# Mutational analysis of a minibinder designed against an NLP/P60 family protein

The target was an NLP/P60 family secreted protein from *Phycicoccus elongatus*, or possibly one domain of it: MSGNKQKVLDYAYAQLGKPYIWGGEGPVGYDCSGLTLMAYKQIGVYMAHGSQWQYNNGTKIPLSQAQPGDLVFFGNSGPTNHHVGIYIGNGQMIHAPNSRTVVKISSIYYSGDLIQTVARY

The starting design was an 89-residue minibinder: QALAFLYEAYADDPERFEAILRAQKESGKRRIREMRELAREQGMSPEEYRAMERADLAGFSDEDIEELLSHLGDDDPDVRELRAILRAV

This is the structural model for those sequences.
Amino acid sequence: MSGNKQKVLDYAYAQLGKPYIWGGEGPVGYDCSGLTLMAYKQIGVYMAHGSQWQYNNGTKIPLSQAQPGDLVFFGNSGPTNHHVGIYIGNGQMIHAPNSRTVVKISSIYYSGDLIQTVARY
Amino acid sequence: QALAFLYEAYADDPERFEAILRAQKESGKRRIREMRELAREQGMSPEEYRAMERADLAGFSDEDIEELLSHLGDDDPDVRELRAILRAV
């Protein structure tokens, strides 16, 4: 894993336990695509604050080839995907799930709508 | 209620609870402006803008959306506009 991807992951791990905040880009709390964009900002990679944008503008990789740092998405692959997390390996991700919890590690299979293609930056 | 979760979780740390509430208000208002600006810049139809807002809030129940918008401010023009857009069929 490159040193840049380790910085992305290090940032994401540092946010564990912070509250979900709609529109949040830290430092107090994050929403799903705010966490991913801030993690990638650490290595100078721009992302818009939106899971659909982040899906559309990354390199598409089959889920079976996902690597730590890749973005995993939920919903469908069209304009209506609604959630994103940062893959950390072993079928797990760091994400900000919803307004009733915190930035946490979850299985990428925690809901039934995992998109079978990841986005790599 | 999403705000009730925050109260219960941070009841013993009122400074942190207050900071979280301020951050949600600031972040929410900024997010509404950003999405409206994006819609204007891209020439979105009302239907396209509503779909974008709905996707951004897809993880929220209608009750949670109302709680959030009330926290951001019922008399805020951006909040009023978003509420009207989300209620349109």

The site consisted mainly of target loops. Target Trp22 was surrounded by binder Gln24, Arg31, Ile32, Asp56, Leu57, Phe60 and Leu68. The binder's second helix also met target Pro19, Ile21, Gly23, Val28 and His49, while its N-terminal region and Asp64 faced the target loop bearing Ser99, Arg100 and Thr101.

All structures and binding changes described here were computed predictions, not experimental observations. Each mutant was built from, and compared with, the best design up to that point, termed the working design.

## 1. Ile20Val/Asp74Gly

In the model, Ile20Val/Asp74Gly seemed unfavorable to binding, and the starting design was kept. Binder Ile20, in helix 2, had rested against target Pro19 and Val28, whereas the smaller valine reached only Val28, and the binder shifted position. Binder residue 74, in a loop, made no persistent contact in either form. Reduced hydrophobic coverage was a reasonable explanation, although added flexibility from glycine could not be excluded.

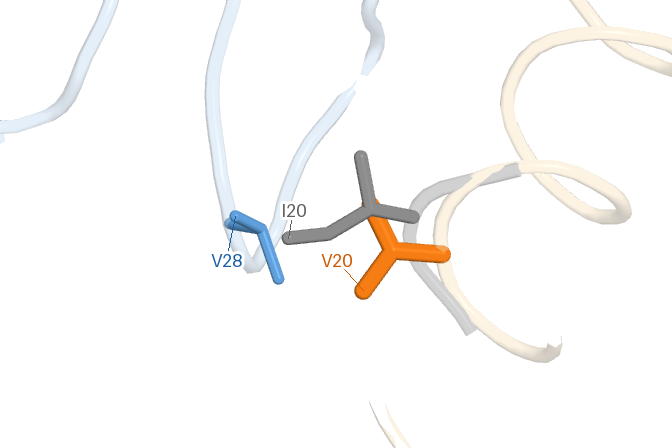
Ile20Val beside target Val28, with the old binder superposed on the new pose (old side chain gray, new side chain orange, target residues blue). Dashes in these pictures mark polar contacts in a single prediction; the text follows the consensus of the predictions, so the two can differ.

## 2. Gln1Leu

On this prediction, Gln1Leu made binding stronger, and the mutant became the working design. Binder Gln1 had formed a hydrogen bond to target Arg100 through its backbone, while leucine had no lasting contact. Elsewhere, binder Ala2 came to rest against target Arg100, and binder Asp64 gained a hydrogen bond to target Ser99. The benefit may therefore have been indirect, arising from better seating against this loop.

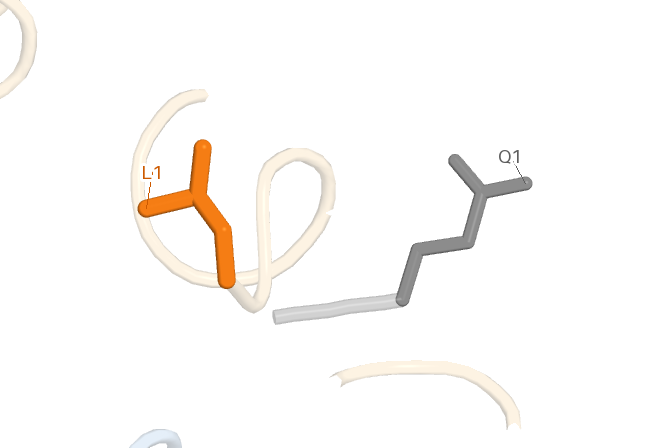
Gln1Leu, with the old binder superposed on the new pose and no target residue near enough to be drawn.

## 3. Ala2Trp/Leu68Phe

The modelled interaction of Ala2Trp/Leu68Phe lost a great deal of strength against the working design. Binder residue 2 left target Arg100 to touch Ser99 and hydrogen-bond to the Tyr20 backbone. In helix 4, binder Phe68 reached target Tyr20 and Ser99 as well as Trp22. However, binder Gln24 and Asp56 both lost their hydrogen bonds to target Trp22, suggesting that one or both bulky rings disturbed the center of the interface.

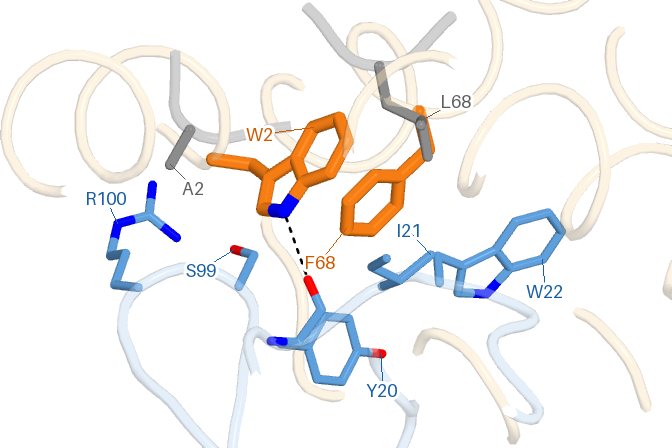
Ala2Trp/Leu68Phe with target Tyr20, Ile21, Trp22, Ser99 and Arg100.

## 4. Ala23Arg/Ile32Ser

With Ala23Arg/Ile32Ser engineered into helix 2, the binder was predicted to be a far looser partner. Binder Ala23 had lain against target Val28, and binder Ile32 against target Trp22. The mutant could not be placed reliably, so its contacts were unknown. Both mutations put polar side chains opposite hydrophobic groups, and either could have been responsible.

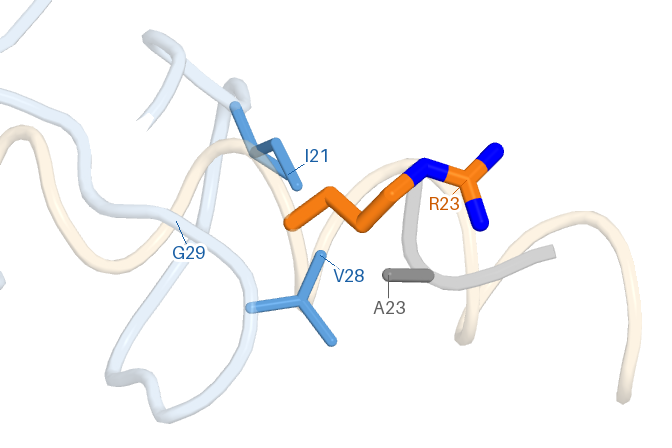
Ala23Arg superposed on the earlier design's pose, near target Ile21, Val28 and Gly29.

## 5. Ser27Ala/Leu82Phe

With Ser27Ala/Leu82Phe in place, the binder plausibly bound better, according to the model, and both mutations joined Gln1Leu in the working design. Binder residue 27, in helix 2, lay against target Gly23 before and after. In helix 5, binder Leu82 had only grazed target Trp22, whereas phenylalanine packed against it. An aromatic ring could have enclosed the indole more fully, but this mutant alone did not separate the two mutations.

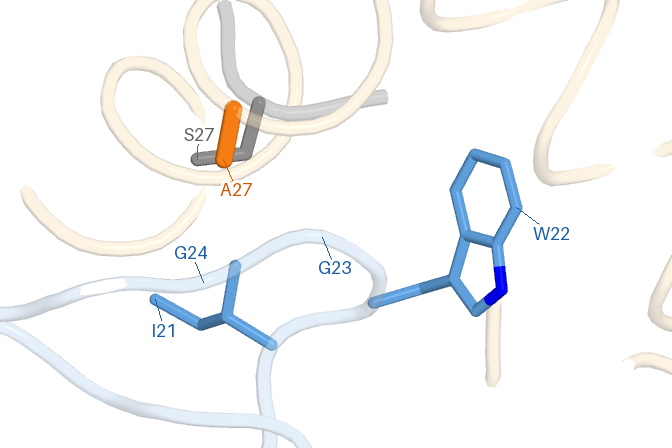
Ser27Ala beside target Ile21, Trp22, Gly23 and Gly24.

## 6. Ala2Ile/Glu34Asp

Ala2Ile/Glu34Asp seemed inconsequential for predicted binding and was not adopted. Binder Ala2 had touched target Ser99 and Arg100, of which isoleucine retained Ser99. Shortening binder Glu34, in helix 2, withdrew a negative charge from the vicinity of target Glu25, but any relief of repulsion brought no net gain.

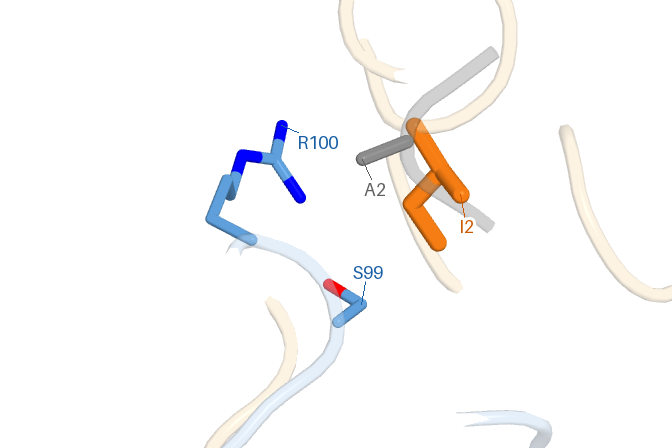
Ala2Ile with target Ser99 and Arg100.

## 7. Glu53Gln

By the computation, Glu53Gln left binding essentially no different, and glutamate was retained. Neither side chain at this helix 3 position engaged the target consistently. Although some contacts changed elsewhere, the charge appeared to matter little.

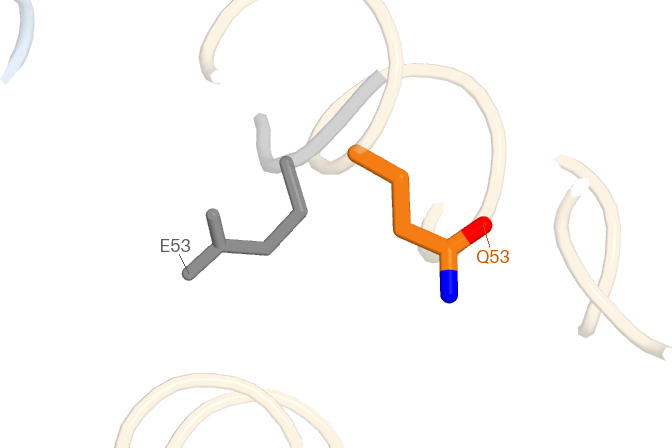
Glu53Gln, with no target residue near enough to be drawn.

## 8. Gly59His

The predicted interaction of Gly59His kept roughly the strength of the working design. The binder's loop glycine had made no regular contact, whereas histidine lay against target Tyr20 and Asn98. The added contact brought no evident benefit, and the mutation was set aside.

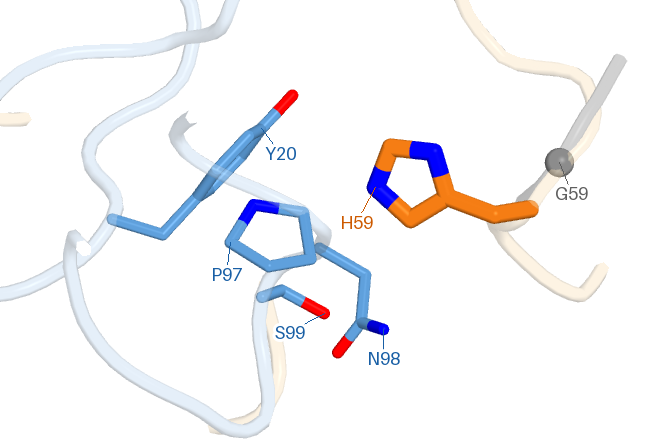
Gly59His with target Tyr20, Pro97, Asn98 and Ser99.

## 9. Phe5Leu/Gln24Asn

Introducing Phe5Leu/Gln24Asn made the binder a much looser partner in the model. Binder residue 5, in helix 1, still touched target Arg100. Binder Gln24 had packed against target Ile21 and Trp22 and hydrogen-bonded to the Trp22 backbone, but asparagine kept only the Ile21 contact. Being one methylene shorter, it probably could not bring its amide within reach, though loss of the binder's Phe5 ring may also have contributed.

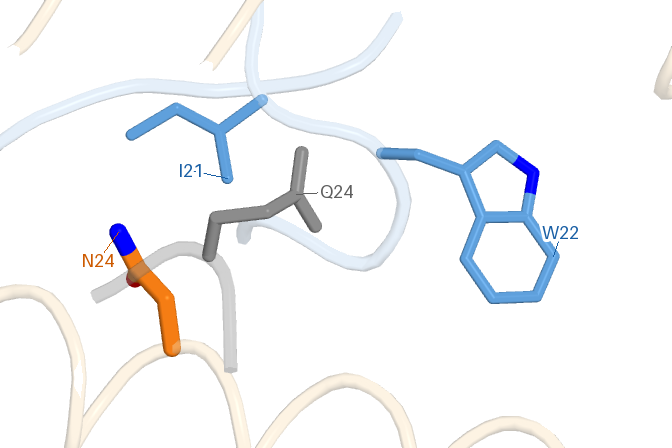
Gln24Asn with target Ile21 and Trp22.

## 10. Ala2Leu

Carrying Ala2Leu, the binder was expected to bind about as well as before, and alanine was kept. Like isoleucine, leucine retained target Ser99 and gave up Arg100. This loop position apparently accommodated a larger aliphatic group without profiting from it.

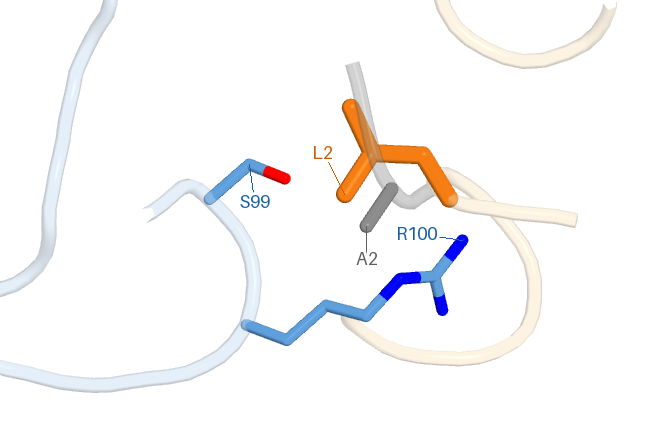
Ala2Leu with target Ser99 and Arg100.

## 11. Ala2Leu/Ala27Ser

Placed in the working design, Ala2Leu/Ala27Ser seemed to have little effect on computed binding and was not retained. Binder Leu2 only brushed target Ser99 and Arg100, and the restored serine met target Gly23 as alanine had. Because Ala2Leu alone was neutral, the reversion was probably neutral too, which pointed to Leu82Phe as the likelier source of the gain in mutant 5.

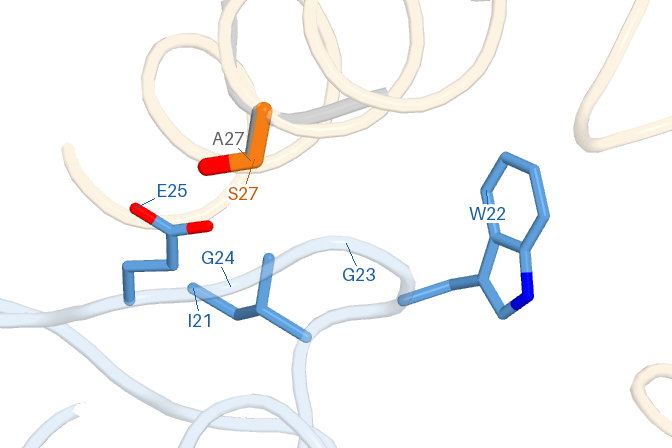
Ala27Ser beside the target segment from Ile21 to Glu25.

## 12. Ala2Leu/Arg31Leu

On this prediction, Ala2Leu/Arg31Leu made no appreciable difference to binding, and the working design stood. Binder Leu2 touched target Ser99. In helix 2, binder Leu31 preserved the arginine's packing against target Trp22, Gly23 and His49, but could not hydrogen-bond to the His49 backbone. Packing thus appeared sufficient here, without the charge or the bond.

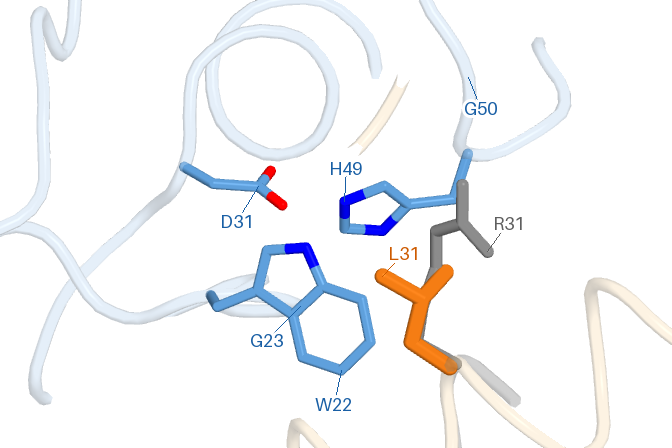
Arg31Leu with target Trp22, Gly23, Asp31, His49 and Gly50.

## 13. Arg31His/Leu38Tyr

The computed interaction of Arg31His/Leu38Tyr roughly matched the working design in strength, and neither mutation was kept. Histidine, like leucine, maintained the packing at binder position 31 without the bond to target His49. Farther along helix 2, tyrosine lay against target Trp53 as binder Leu38 had, suggesting that either an aliphatic or an aromatic surface would serve.

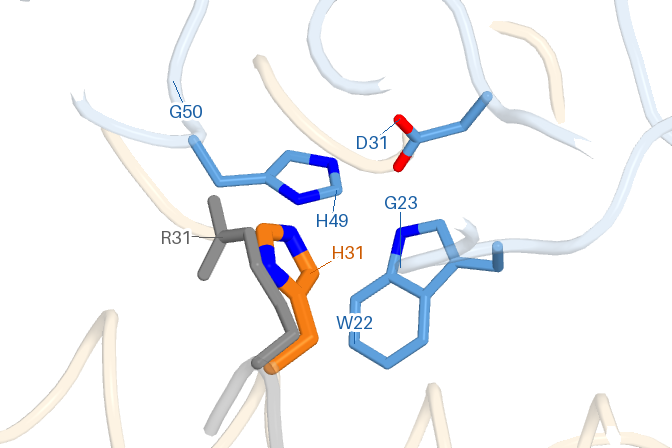
Arg31His with target Trp22, Gly23, Asp31, His49 and Gly50.

## 14. Ile20Thr/Leu72Val

Once Ile20Thr/Leu72Val was built in, the binder was predicted to be a looser partner. Binder Ile20 had packed against target Pro19 and Ile21, which threonine scarcely reached. Binder residue 72, in helix 4, remained at the fringe of target Trp22. As in mutant 1, a smaller residue 20 probably covered the hydrophobic patch less well, although a second mutation again accompanied it.

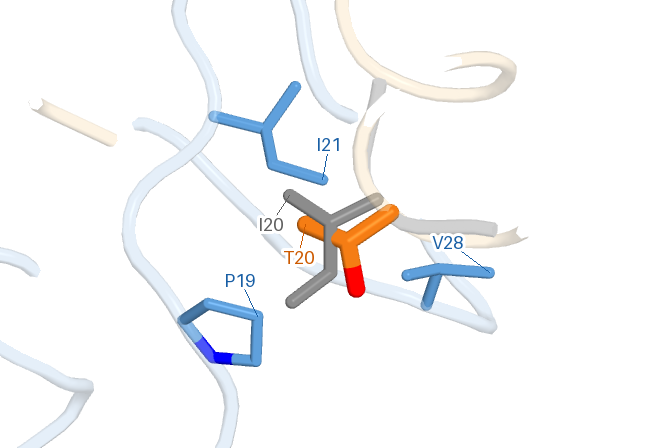
Ile20Thr with target Pro19, Ile21 and Val28.

## 15. Met35Thr

With Met35Thr in place, the modelled binder plausibly bound the target about the same, and methionine stayed. This helix 2 residue exchanged contact with target His49 for contact with target Trp53. Binder Arg31 also lost its hydrogen bond to the target His49 backbone, a further sign that the bond was dispensable.

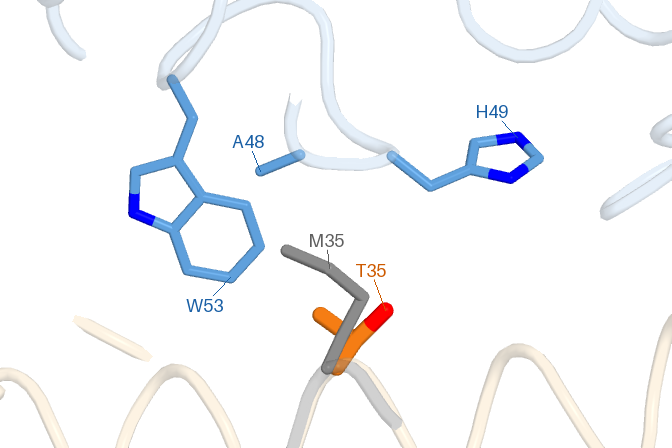
Met35Thr with target Ala48, His49 and Trp53.

## 16. Ala27Ser/Met35Leu

Ala27Ser/Met35Leu appeared neutral for predicted binding and was not carried forward. Binder Ser27 kept the contact with target Gly23 and added a hydrogen bond to the Trp22 backbone. Binder residue 35 left target His49 and only skimmed Trp22. These changes may have been individually minor or may have offset each other.

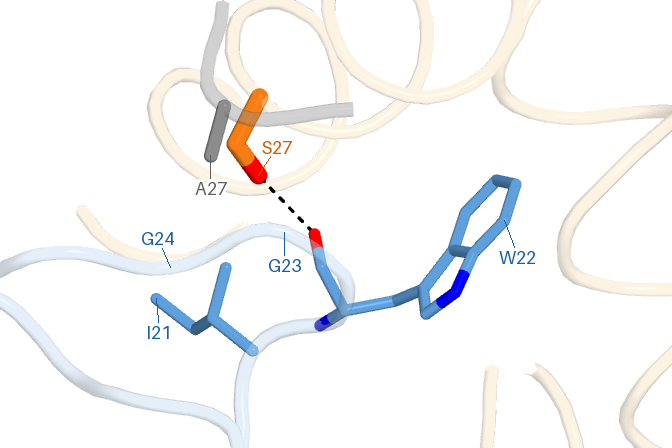
Ala27Ser with target Ile21, Trp22, Gly23 and Gly24.

## 17. Phe82Tyr

According to the prediction, Phe82Tyr left binding much as it was, and phenylalanine was retained. Both rings packed against target Trp22, consistent with the aromatic surface being the useful feature and the hydroxyl adding little.

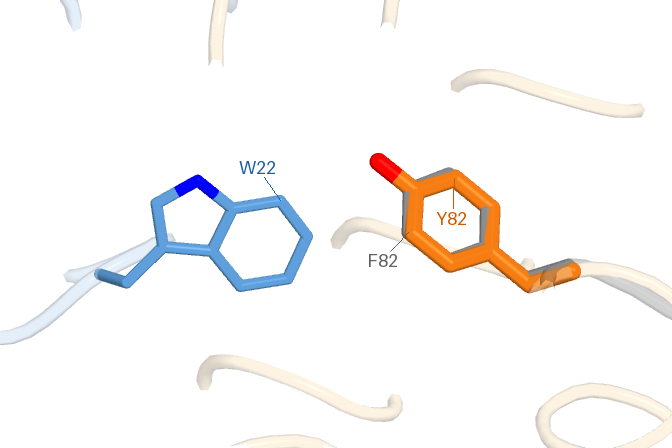
Phe82Tyr beside target Trp22.

## 18. Gly28Leu/Asp64Glu

The modelled interaction of Gly28Leu/Asp64Glu fell far below the working design in strength. Binder Gly28, in helix 2, had hardly met target Trp22, whereas leucine lay against it. In helix 4, binder Asp64 had formed a salt bridge with target Arg100, which glutamate replaced with a hydrogen bond to target Ser99. Crowding of the tryptophan, loss of the charge pair or both could have accounted for the decline.

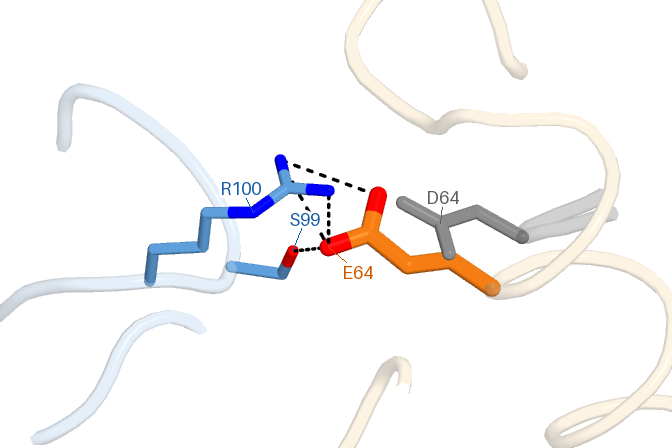
Asp64Glu with target Ser99 and Arg100.

## 19. Ala27Lys

Engineering Ala27Lys into the binder was predicted to make it a far looser partner. Alanine had sat against target Gly23, whereas lysine hydrogen-bonded to the backbone of target Gly26. The binder shifted, and its Ala2 and Phe5 lost their contacts with target Arg100. A space that accepted alanine or serine was probably too confined for a long, charged side chain.

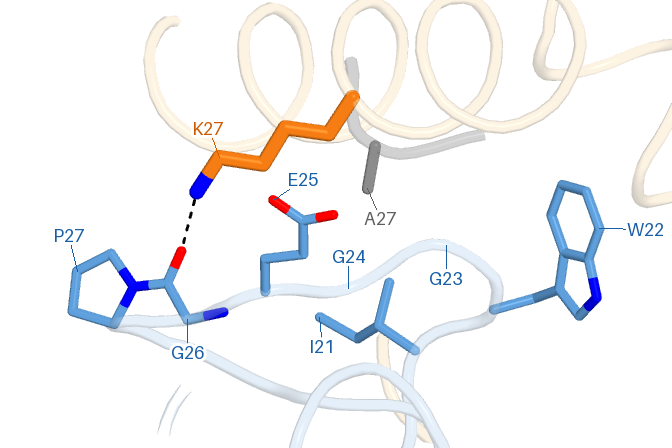
Ala27Lys beside the target segment from Ile21 to Pro27.

## The final design

The best design overall was mutant 5, which carried Gln1Leu/Ser27Ala/Leu82Phe. It was predicted to bind far better than the starting design, and its interface was modelled with confidence.

Its sequence was: LALAFLYEAYADDPERFEAILRAQKEAGKRRIREMRELAREQGMSPEEYRAMERADLAGFSDEDIEELLSHLGDDDPDVREFRAILRAV

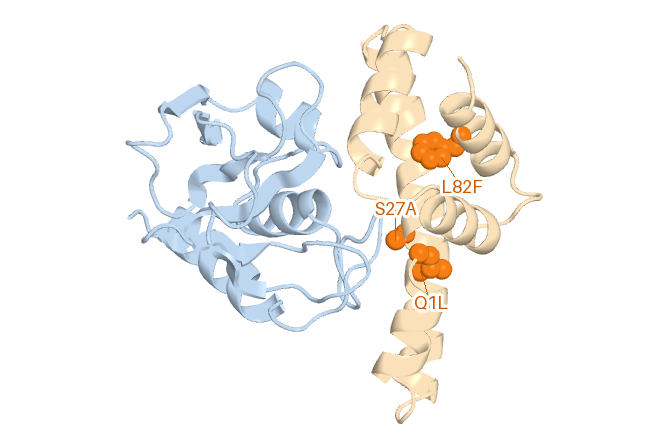
The final complex, with the target in pale blue, the binder in pale orange and the side chains changed by Gln1Leu/Ser27Ala/Leu82Phe as orange spheres.

## What the target wanted from a binder

The predictions favored a binder that enclosed target Trp22 while preserving the hydrogen bonds to it. Binder Ile32, Leu57, Phe60 and Leu68 supplied hydrophobic packing, joined by phenylalanine or tyrosine at position 82, and binder Gln24 and Asp56 supplied the bonds. Around this center, the favored arrangement placed binder Ile20 over target Pro19 and Ile21, binder Ala23 against target Val28, and binder Asp64 opposite target Arg100. Most of these preferences were inferred from contacts or paired mutations. Single mutations supported leucine over glutamine at binder position 1 and a small residue at position 27, where alanine and serine both served.

Binder positions 31, 35, 38, 53 and 59 tolerated the substitutions tried, as did position 2 when it remained aliphatic. The predictions disfavored lysine at binder position 27, along with double mutants that shortened residue 20 or 24, made residues 23 and 32 polar, put large rings at 2 and 68, or enlarged residues 28 and 64. New contacts were not enough in themselves, and the predictions favored keeping the close fit to the target's Trp22 loop over adding bulk around it.